# Tuning an antibody against an AA1-like domain-containing protein

The target is an AA1-like domain-containing protein from Nectriaceae: MHAALLLLSALPSALALHSYSVPMNLRVAEADNDDPCVLPDDYHIVGYSSEAKSDGQTLSAFNFTFKDDTTNITTPCEFNSSSVSVPGNGTPRYLCDNNDIEFLWQDEERRLTMIQKVCPDTNGASAYEVAGGVRLWIKCPESGGACATNTTDYRALFVSLNPVMNPSRV

The starting antibody Fv, numbered sequentially along its heavy (H:) and light (L:) chains, is: VH: QVQLQESGAGLVKPSETLSLTCGVAGGSIDNNYWSWIRQPPGKGLEWIGEILNGESTNYNPSLKSRVTISVDTSKSQFSLKLSSVTAADTAVYYCARHPDDGFSPPFFDYWGQGTLVTVSS VL: DIQMTQSPSILSASVGDRVTITCRASQSVYGYLAWYQQKPGKAPTLVIYDSDFLQSGVPSRFSGTESGTEFTLTISSLQPDDFATYYCQQNMNLPLTFGQGTKLEIK

In silico complex, binder last:
Amino acid sequence: MHAALLLLSALPSALALHSYSVPMNLRVAEADNDDPCVLPDDYHIVGYSSEAKSDGQTLSAFNFTFKDDTTNITTPCEFNSSSVSVPGNGTPRYLCDNNDIEFLWQDEERRLTMIQKVCPDTNGASAYEVAGGVRLWIKCPESGGACATNTTDYRALFVSLNPVMNPSRV
Amino acid sequence: QVQLQESGAGLVKPSETLSLTCGVAGGSIDNNYWSWIRQPPGKGLEWIGEILNGESTNYNPSLKSRVTISVDTSKSQFSLKLSSVTAADTAVYYCARHPDDGFSPPFFDYWGQGTLVTVSS
Amino acid sequence: DIQMTQSPSILSASVGDRVTITCRASQSVYGYLAWYQQKPGKAPTLVIYDSDFLQSGVPSRFSGTESGTEFTLTISSLQPDDFATYYCQQNMNLPLTFGQGTKLEIK
């Protein structure tokens, strides 16, 4: 790779392009300033707060604010014993207060994965979703209770774009 | 450039403990997940488990009762012990790294060359 | 556990061919999928990470796609160095799991 090309492509892929592949129809839609299709690169998890069960390991509850400056979405997200997963198979998903934002949590990995519906059609329904996860540093008392994090603001990248799976056929 | 190299005995008797060490050169052993992966002759790959610099371990449930992975930061090494081995544990054993940089999904970007361990019955 | 199913198990092809190897996950893995190349007697090497991004140093004839739970690895113009066994691997859930492999052979 030549040094002059490095000045153009030496910028990380996040500077010029998304951290996920975008099909041509969505690239066209994104480039149209009048199209509501906005594809985000990253998001923030703000104010993550959690509680562990008495084993000091399994989280019984957590909450945070999801923030995506690209799509101008800010929404509270919460998990507790009353939470009901959305229909589907695989790792359970949960809705945030904004129904376009979903999450899943993997206790052993300490990984939060955010899922955001994007690019609404002419009827306002989004046919695509982006996703990306981040591992959180969480330290819990051995007897359970309120856990600590190492920051109040985690930044994560979206790394996947897929069509929305339609659960009405399950 | 991160370099990984497995070492240990290539022959283990049934019911004994398989013990391997992976030396890590050219990178920090901190802030990464270090894994052991095995491949029986002529077969596919099986993840054994991972460790993040002595802080946490995760093991494949199929092996969890027999596996210990540990790290020695001062020697820049991590180790695998697999107890109560049988002929089914005969495989090439690899150590591997997956970075935890918070941005990319952690996949195995560096592998050791592998070492064959035979369990003789 | 997430099962990863590759097809075909064996693929015969000639130098210059376009080849495609498919991997299906038993549930959504959200881009947490990698492709590895393994030559006989050697360790696997990373080809594609994040389902469709090329690892540094890998030739541009390799590409990946993601559609739901189906992933592909494509080699646009097969070279002699590309004859190997290919594995997909998910890193969505523990335990980390690999497909059973696809052996790419000279026709």
């Amino acid at each position: 790779m030549h040094a002059a090309l490095l000045l153009l492509s030496a910028l990380p892929s996040a500077l010029a392009l998304h951290s996920y592949s975008v099909p041509m129809n969505l690239r066209v839609a994104e480039a149209d300033n009048d199209d509501p299709c906005v594809l985000p690169d990253d998001y923030h998890i703000v104010g993550y707060s959690s509680e562990a069960k008495s084993d000091g390991q399994t989280l019984s509850a957590f909450n945070f604010t999801f923030k995506d400056d690209t799509t101008n979405i800010t929404t509270p997200c919460e998990f507790n014993s009353s939470s009901v997963s959305v229909p589907g198979n695989g790792t359970p998903r949960y809705l945030c207060d904004n129904n376009d934002i979903e999450f899943l949590w993997q206790d052993e990995e300490r990984r939060l994965t955010m899922i955001q519906k994007v690019c609404p059609d002419t009827n306002g329904a989004s046919a695509y979703e982006v996703a990306g996860g981040v591992r959180l540093w969480i330290k819990c008392p051995e007897s359970g209770g309120a856990c600590a994090t190492n920051t109040t603001d985690y930044r994560a990248l979206f790394v996947s774009l897929n069509p929305v799976m339609n659960p009405s056929r399950v | 450039q991160v370099q990984l190299q497995e070492s240990g005995a290539g022959l283990v008797k049934p019911s004994e403990t398989l013990s391997l060490t992976c030396g890590v050169a050219g990178g920090s052993i901190d802030n990464n997940y270090w894994s052991w992966i095995r491949q029986p002759p002529g077969k596919g790959l099986e993840w054994i488990g991972e460790i993040l610099n002595g802080e946490s371990t995760n093991y494949n449930p199929s092996l969890k009762s027999r596996v210990t992975i540990s790290v020695d930061t001062s020697k820049s090494q991590f180790s695998l012990k697999l107890s109560s081995v049988t002929a089914a544990d005969t495989a090439v054993y690899y150590c591997a790294r997956h970075p935890d940089d918070g941005f990319s999904p952690p996949f195995f970007d560096y592998w050791g060359q592998g070492t064959l361990v035979t369990v003789s019955s | 556990d997430i099962q990863m199913t590759q097809s075909p198990s064996i693929l015969s092809a000639s130098v210059g061919d376009r080849v495609t190897i498919t991997c299906r996950a038993s549930q959504s893995v959200y881009g947490y999928l990698a492709w590895y190349q393994q030559k006989p007697g050697k360790a696997p090497t990373l080809v594609i990470y994040d389902s469709d991004f090329l690892q540094s140093g890998v030739p541009s004839r390799f590409s990946g796609t993601e559609s739901g739970t189906e992933f592909t690895l494509t080699i646009s113009s097969l070279q002699p160095d590309d004859f190997a066994t290919y594995y997909c691997q998910q890193n969505m859930n523990l335990p980390l799991t690999f497909g059973q492999g696809t052996k790419l052979e000279i026709k």

Every structure and binding effect here comes from computation rather than measurement.

## 1. L:M92H

Is L:M92H a gain or a loss for binding? A large predicted loss.

In the starting design, L:Met92 in CDR-L3 rests against the target's Leu104, while its backbone hydrogen-bonds to target Gln106 and Arg111. With histidine, the antibody cannot be placed reliably. A rigid, polar ring is probably a poor substitute for a flexible, greasy chain beside leucine.

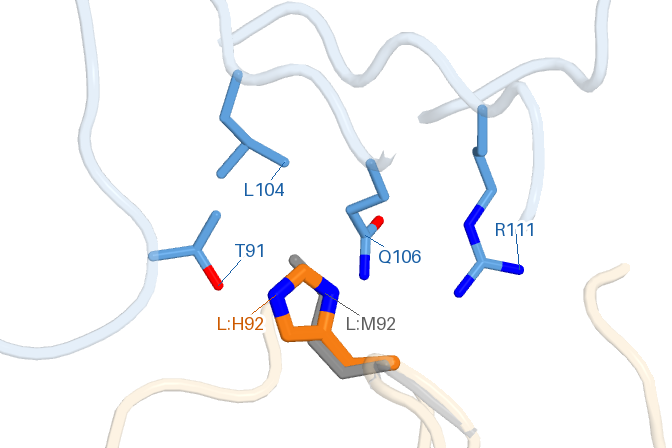
L:M92H overlaid on the earlier pose near target Leu104, Gln106 and Arg111, with the old side chain gray, the new one orange and the target blue. The close-ups each come from a single predicted structure, whose polar contacts are dashed; a bond that most other predictions lack is treated as absent in the text.

## 2. L:G31M

Is L:G31M bad news for binding? Yes, predicted binding suffers badly.

L:Gly31 in CDR-L1 only grazes the target's Ser160, and methionine leaves no trustworthy model of the complex. Glycine may be valuable here because it takes up so little room.

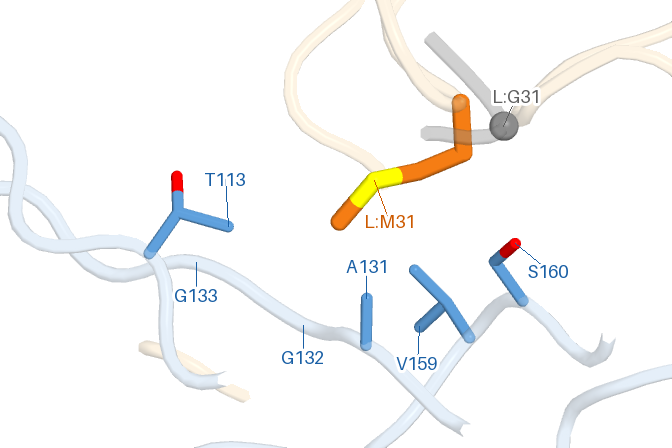
L:G31M with target residues including Gly133, Val159 and Ser160.

## 3. L:L96W

Would L:L96W hurt how the antibody sticks? No, it is predicted to help, and this design becomes the running best.

L:Leu96 in CDR-L3 has no consistent contact with the target, whereas tryptophan reaches target Glu109 and Arg135. Its broad ring likely fills a gap, giving those long side chains a surface to lie against.

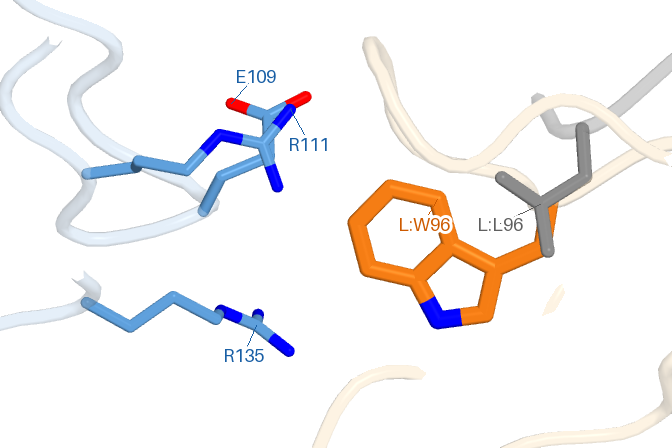
L:L96W with target Glu109, Arg111 and Arg135.

## 4. H:Y33L

Does H:Y33L tend to improve or spoil binding? It spoils predicted binding considerably.

H:Tyr33 in CDR-H1 lies against the target's Arg135, which leucine scarcely reaches. L:Trp96 also loses its contact with that arginine, and small light-chain gains elsewhere do not compensate. Arginine's flat, charged tip often favors aromatic neighbors, which may explain the preference.

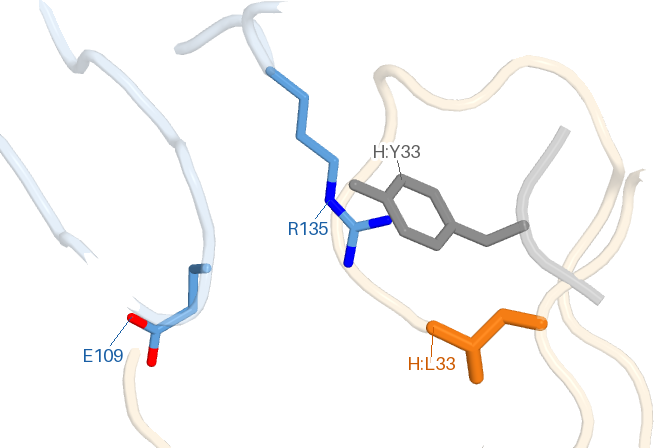
H:Y33L with target Glu109 and Arg135.

## 5. H:D100S

Would H:D100S make a stronger or weaker binder? A much weaker one, by prediction.

H:Asp100 in CDR-H3 only brushes the target's Arg135, and serine makes no lasting contact. Elsewhere, L:Phe53 loses target Tyr20, while contacts form with target Val159 and Ser21. These exchanges hardly explain so large a drop. Aspartate might attract the arginine from a distance or help shape its own loop.

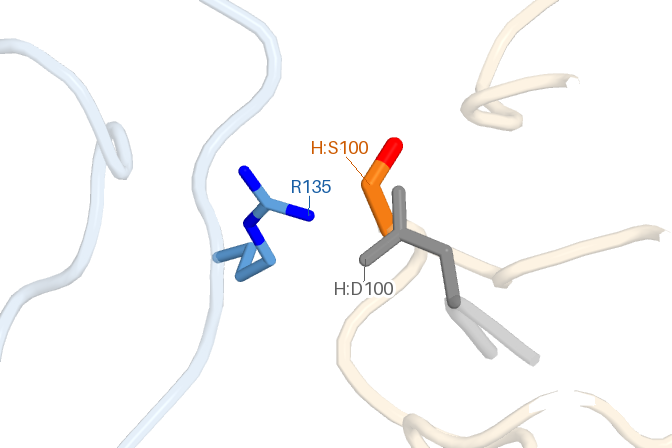
H:D100S with target Arg135.

## 6. L:M92R

Before it goes on an order sheet, does L:M92R hurt binding? Yes, computed binding falls sharply.

The methionine that sits against target Leu104 is gone, and no convincing bound arrangement emerges. Arginine is long and flexible too, so reach alone seems insufficient. Like histidine, it brings polarity to a spot that appears to prefer a nonpolar partner, and nearby target Arg111 may repel it.

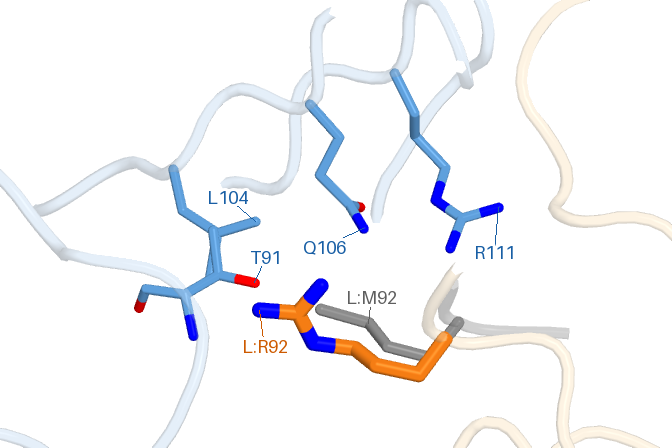
L:M92R overlaid on the earlier pose, with target Leu104, Gln106 and Arg111.

## 7. H:D100R

Does H:D100R count as a gain or a loss? Seemingly a heavy loss in modelled binding.

Aspartate sits at the edge of the target's Arg135, and reversing its charge leaves the antibody's placement uncertain. Repulsion is plausible, but neutral serine also fares badly, so losing aspartate may be the main cost.

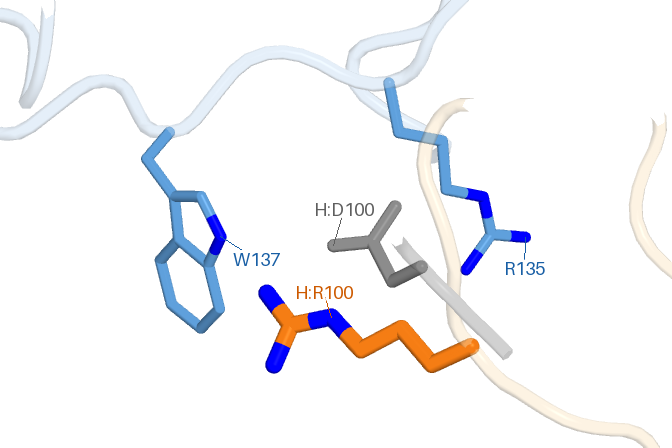
H:D100R with target Arg135 and Trp137.

## 8. L:N93L

Is L:N93L bad news at the interface? Yes, predicted binding suffers, though less than in the earlier losses.

L:Asn93 in CDR-L3 hydrogen-bonds to the target's Gln106. Leucine is similar in size but lacks the amide, and only skims target Gln106, Glu109 and Arg111. The missing bond probably outweighs the contacts picked up by L:Asp52 and L:Met92.

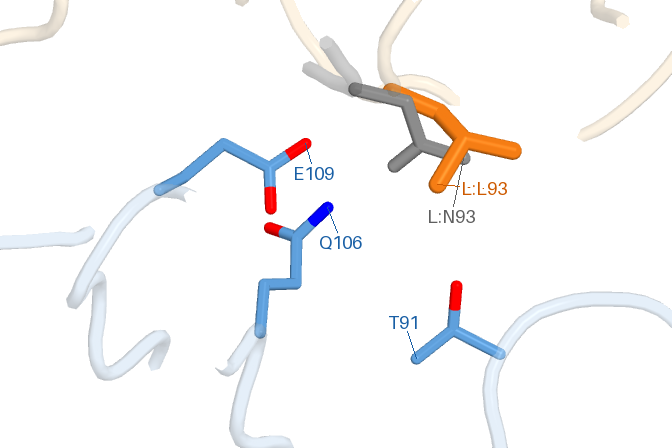
L:N93L with target Thr91, Gln106 and Glu109.

## 9. H:F108L/L:L94I

Would H:F108L/L:L94I loosen the antibody's hold? No, it is expected to help. Both mutations join L:L96W in the running best.

Neither phenylalanine nor leucine at H:108 in CDR-H3 consistently touches the target. In CDR-L3, L:Ile94 keeps leucine's packing and backbone hydrogen bond with target Glu109 but drops its contact with Glu108.

Elsewhere, L:Asp52 bonds to the backbone of target Ser21, L:Glu66 and L:Met92 settle against target Asn162 and Gln106 respectively, and L:Trp96 slips off target Arg135. Subtle repacking may be responsible, but neither mutation can be credited alone.

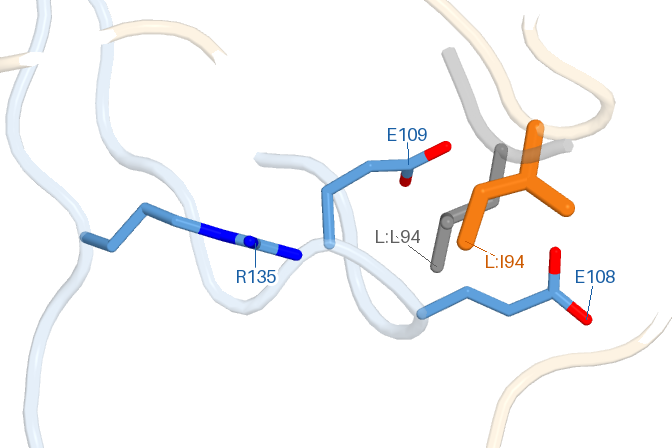
L:L94I with target Glu108, Glu109 and Arg135.

## 10. L:M92R/L:I94L

Does L:M92R/L:I94L improve binding or spoil it? It is predicted to spoil it severely.

In the running best, L:Met92 leans on target Leu104 and Gln106, and L:Ile94 on Glu109. The variant yields no dependable complex. Arginine is the likelier culprit, since it is already damaging alone, while leucine at L:94 is compatible with earlier bound models.

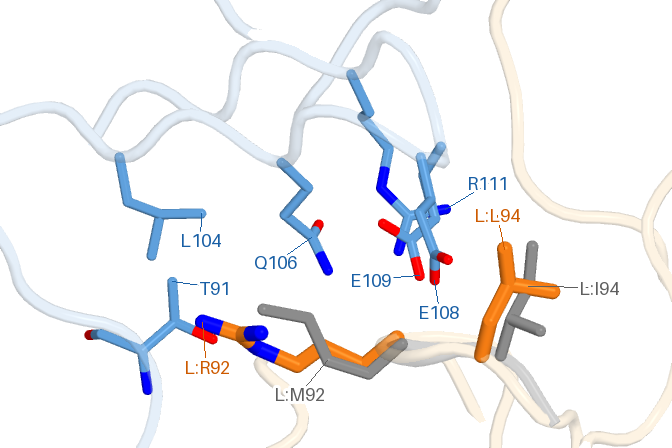
L:M92R/L:I94L overlaid on the earlier pose, with target Leu104, Gln106, Glu109 and Arg111.

## 11. H:F103Y/L:Y30R

With H:F103Y/L:Y30R, is the binder stronger or weaker? Far weaker, in the prediction.

H:Phe103 in CDR-H3 presses against target Arg155 and Ala156. L:Tyr30 in CDR-L1 hydrogen-bonds to target Arg93 and nestles among that residue, Leu104, Ile115 and Ala131. With both changed, the binding mode is unresolved.

Placing a positive charge in a largely greasy pocket beside another arginine looks costly, although the added hydroxyl at H:103 could also contribute.

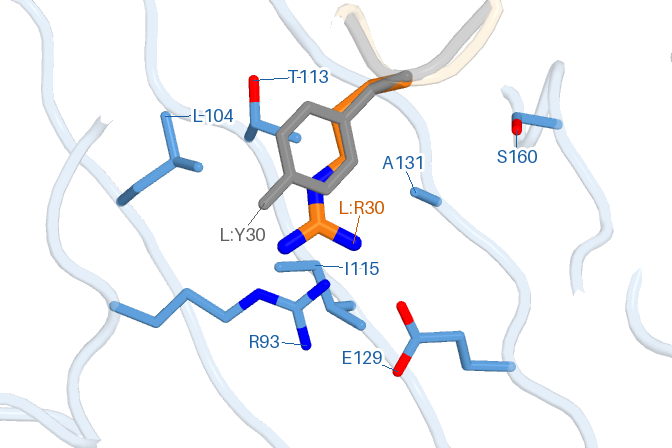
L:Y30R overlaid on the earlier pose, with target Arg93, Leu104, Ile115 and Ala131.

## 12. H:D100S

Before ordering H:D100S on the updated running best, should we expect it to hurt? Yes, predicted binding again suffers greatly.

This time neither aspartate nor serine holds a target contact. Yet the antibody shifts, and L:Gln27 and L:Glu66 lose their packing against target Gly90 and Asn162 respectively. That suggests an indirect role for H:Asp100, perhaps in organizing CDR-H3.

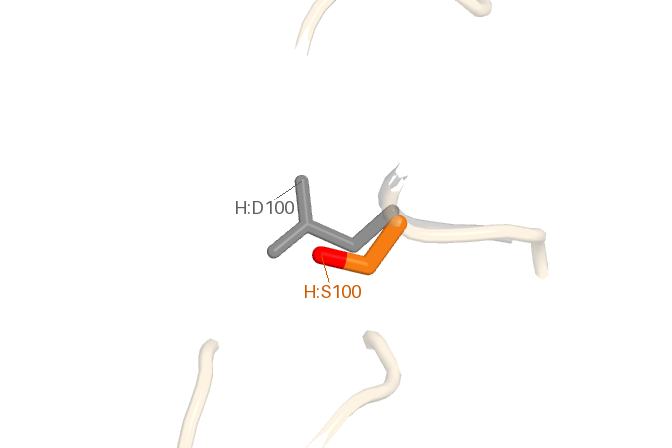
H:D100S with the old binder overlaid on the new pose and no target residue close enough to draw.

## 13. L:G31D

Is L:G31D a gain or a loss? Seemingly a steep loss in computed binding.

Glycine's faint contact with target Ser160 gives way to a complex too uncertain to interpret. Both nonpolar methionine and charged aspartate fare badly here, pointing to tight space or a backbone shape that favors glycine.

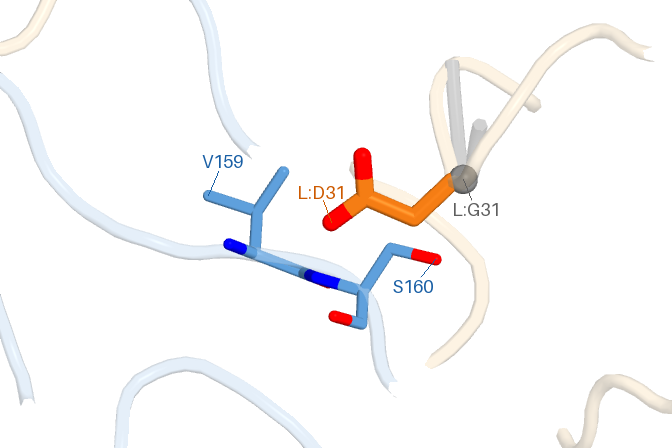
L:G31D overlaid on the earlier pose, with target Val159 and Ser160.

## 14. H:P105S

Would H:P105S hurt the antibody's grip? No, it is predicted to help, and it is carried into the running best.

Neither proline nor serine at this CDR-H3 position keeps a target contact. Elsewhere, H:Glu55 gains a hydrogen bond to target Trp137, L:Tyr32 trades a bond to target Thr113 for packing against Val159, and L:Met92 loses its packing with target Gln106. Removing proline's backbone constraint may let the loops settle differently, though the contacts do not establish a cause.

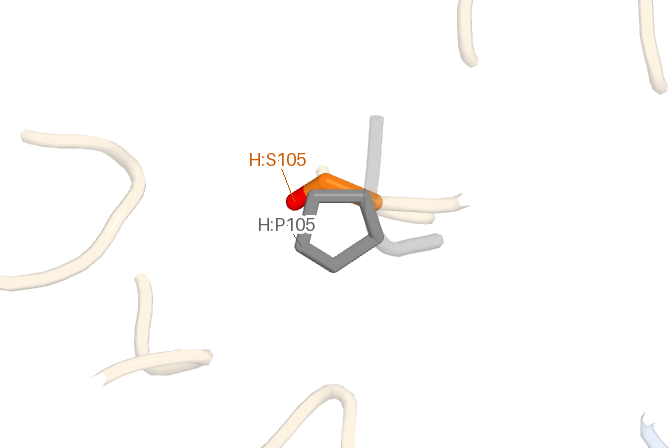
H:P105S, with no target residue near enough to show.

## The resulting antibody

The best overall is design 14, which carries H:P105S/H:F108L/L:L94I/L:L96W. It has a confidently modelled interface and is predicted to bind far better than the start.

Its sequence is: VH: QVQLQESGAGLVKPSETLSLTCGVAGGSIDNNYWSWIRQPPGKGLEWIGEILNGESTNYNPSLKSRVTISVDTSKSQFSLKLSSVTAADTAVYYCARHPDDGFSSPFLDYWGQGTLVTVSS VL: DIQMTQSPSILSASVGDRVTITCRASQSVYGYLAWYQQKPGKAPTLVIYDSDFLQSGVPSRFSGTESGTEFTLTISSLQPDDFATYYCQQNMNIPWTFGQGTKLEIK

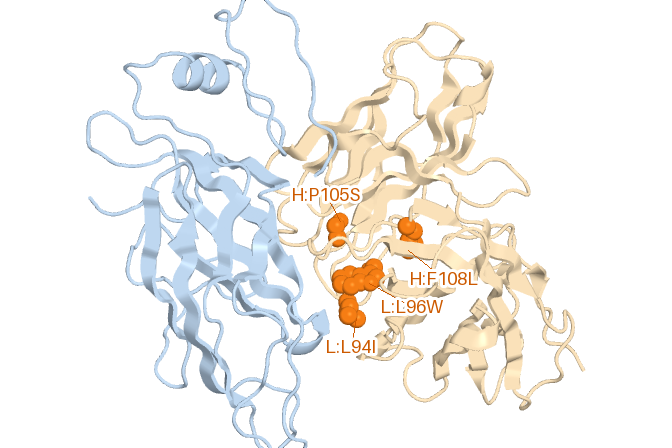
The whole final complex, with the target pale blue, the antibody pale orange and side chains that differ from the start as orange spheres.

## What this target wants from a binder

The predictions favor aromatic side chains around target Arg135. H:Tyr33 and L:Trp96 each outperform leucine, and both touch that arginine in the final model, where H:Glu50 adds a salt bridge.

Around target Leu104, they favor methionine at L:92 over histidine or arginine. L:Tyr30 shares this patch and looks worth keeping, though its replacement is tested only in a pair. Nearby, L:Asn93 supplies an amide for target Gln106, and L:Ile94 lies against target Glu108 and Glu109 in the final model.

Positions with little direct contact matter too. The predictions favor glycine at L:31, aspartate at H:100 and serine over proline at H:105, with H:Leu108 supported only together with L:Ile94. They argue against adding a side chain at L:31, putting positive charge beside the target's Leu104 patch, or treating a loop residue as dispensable because it hardly meets the target.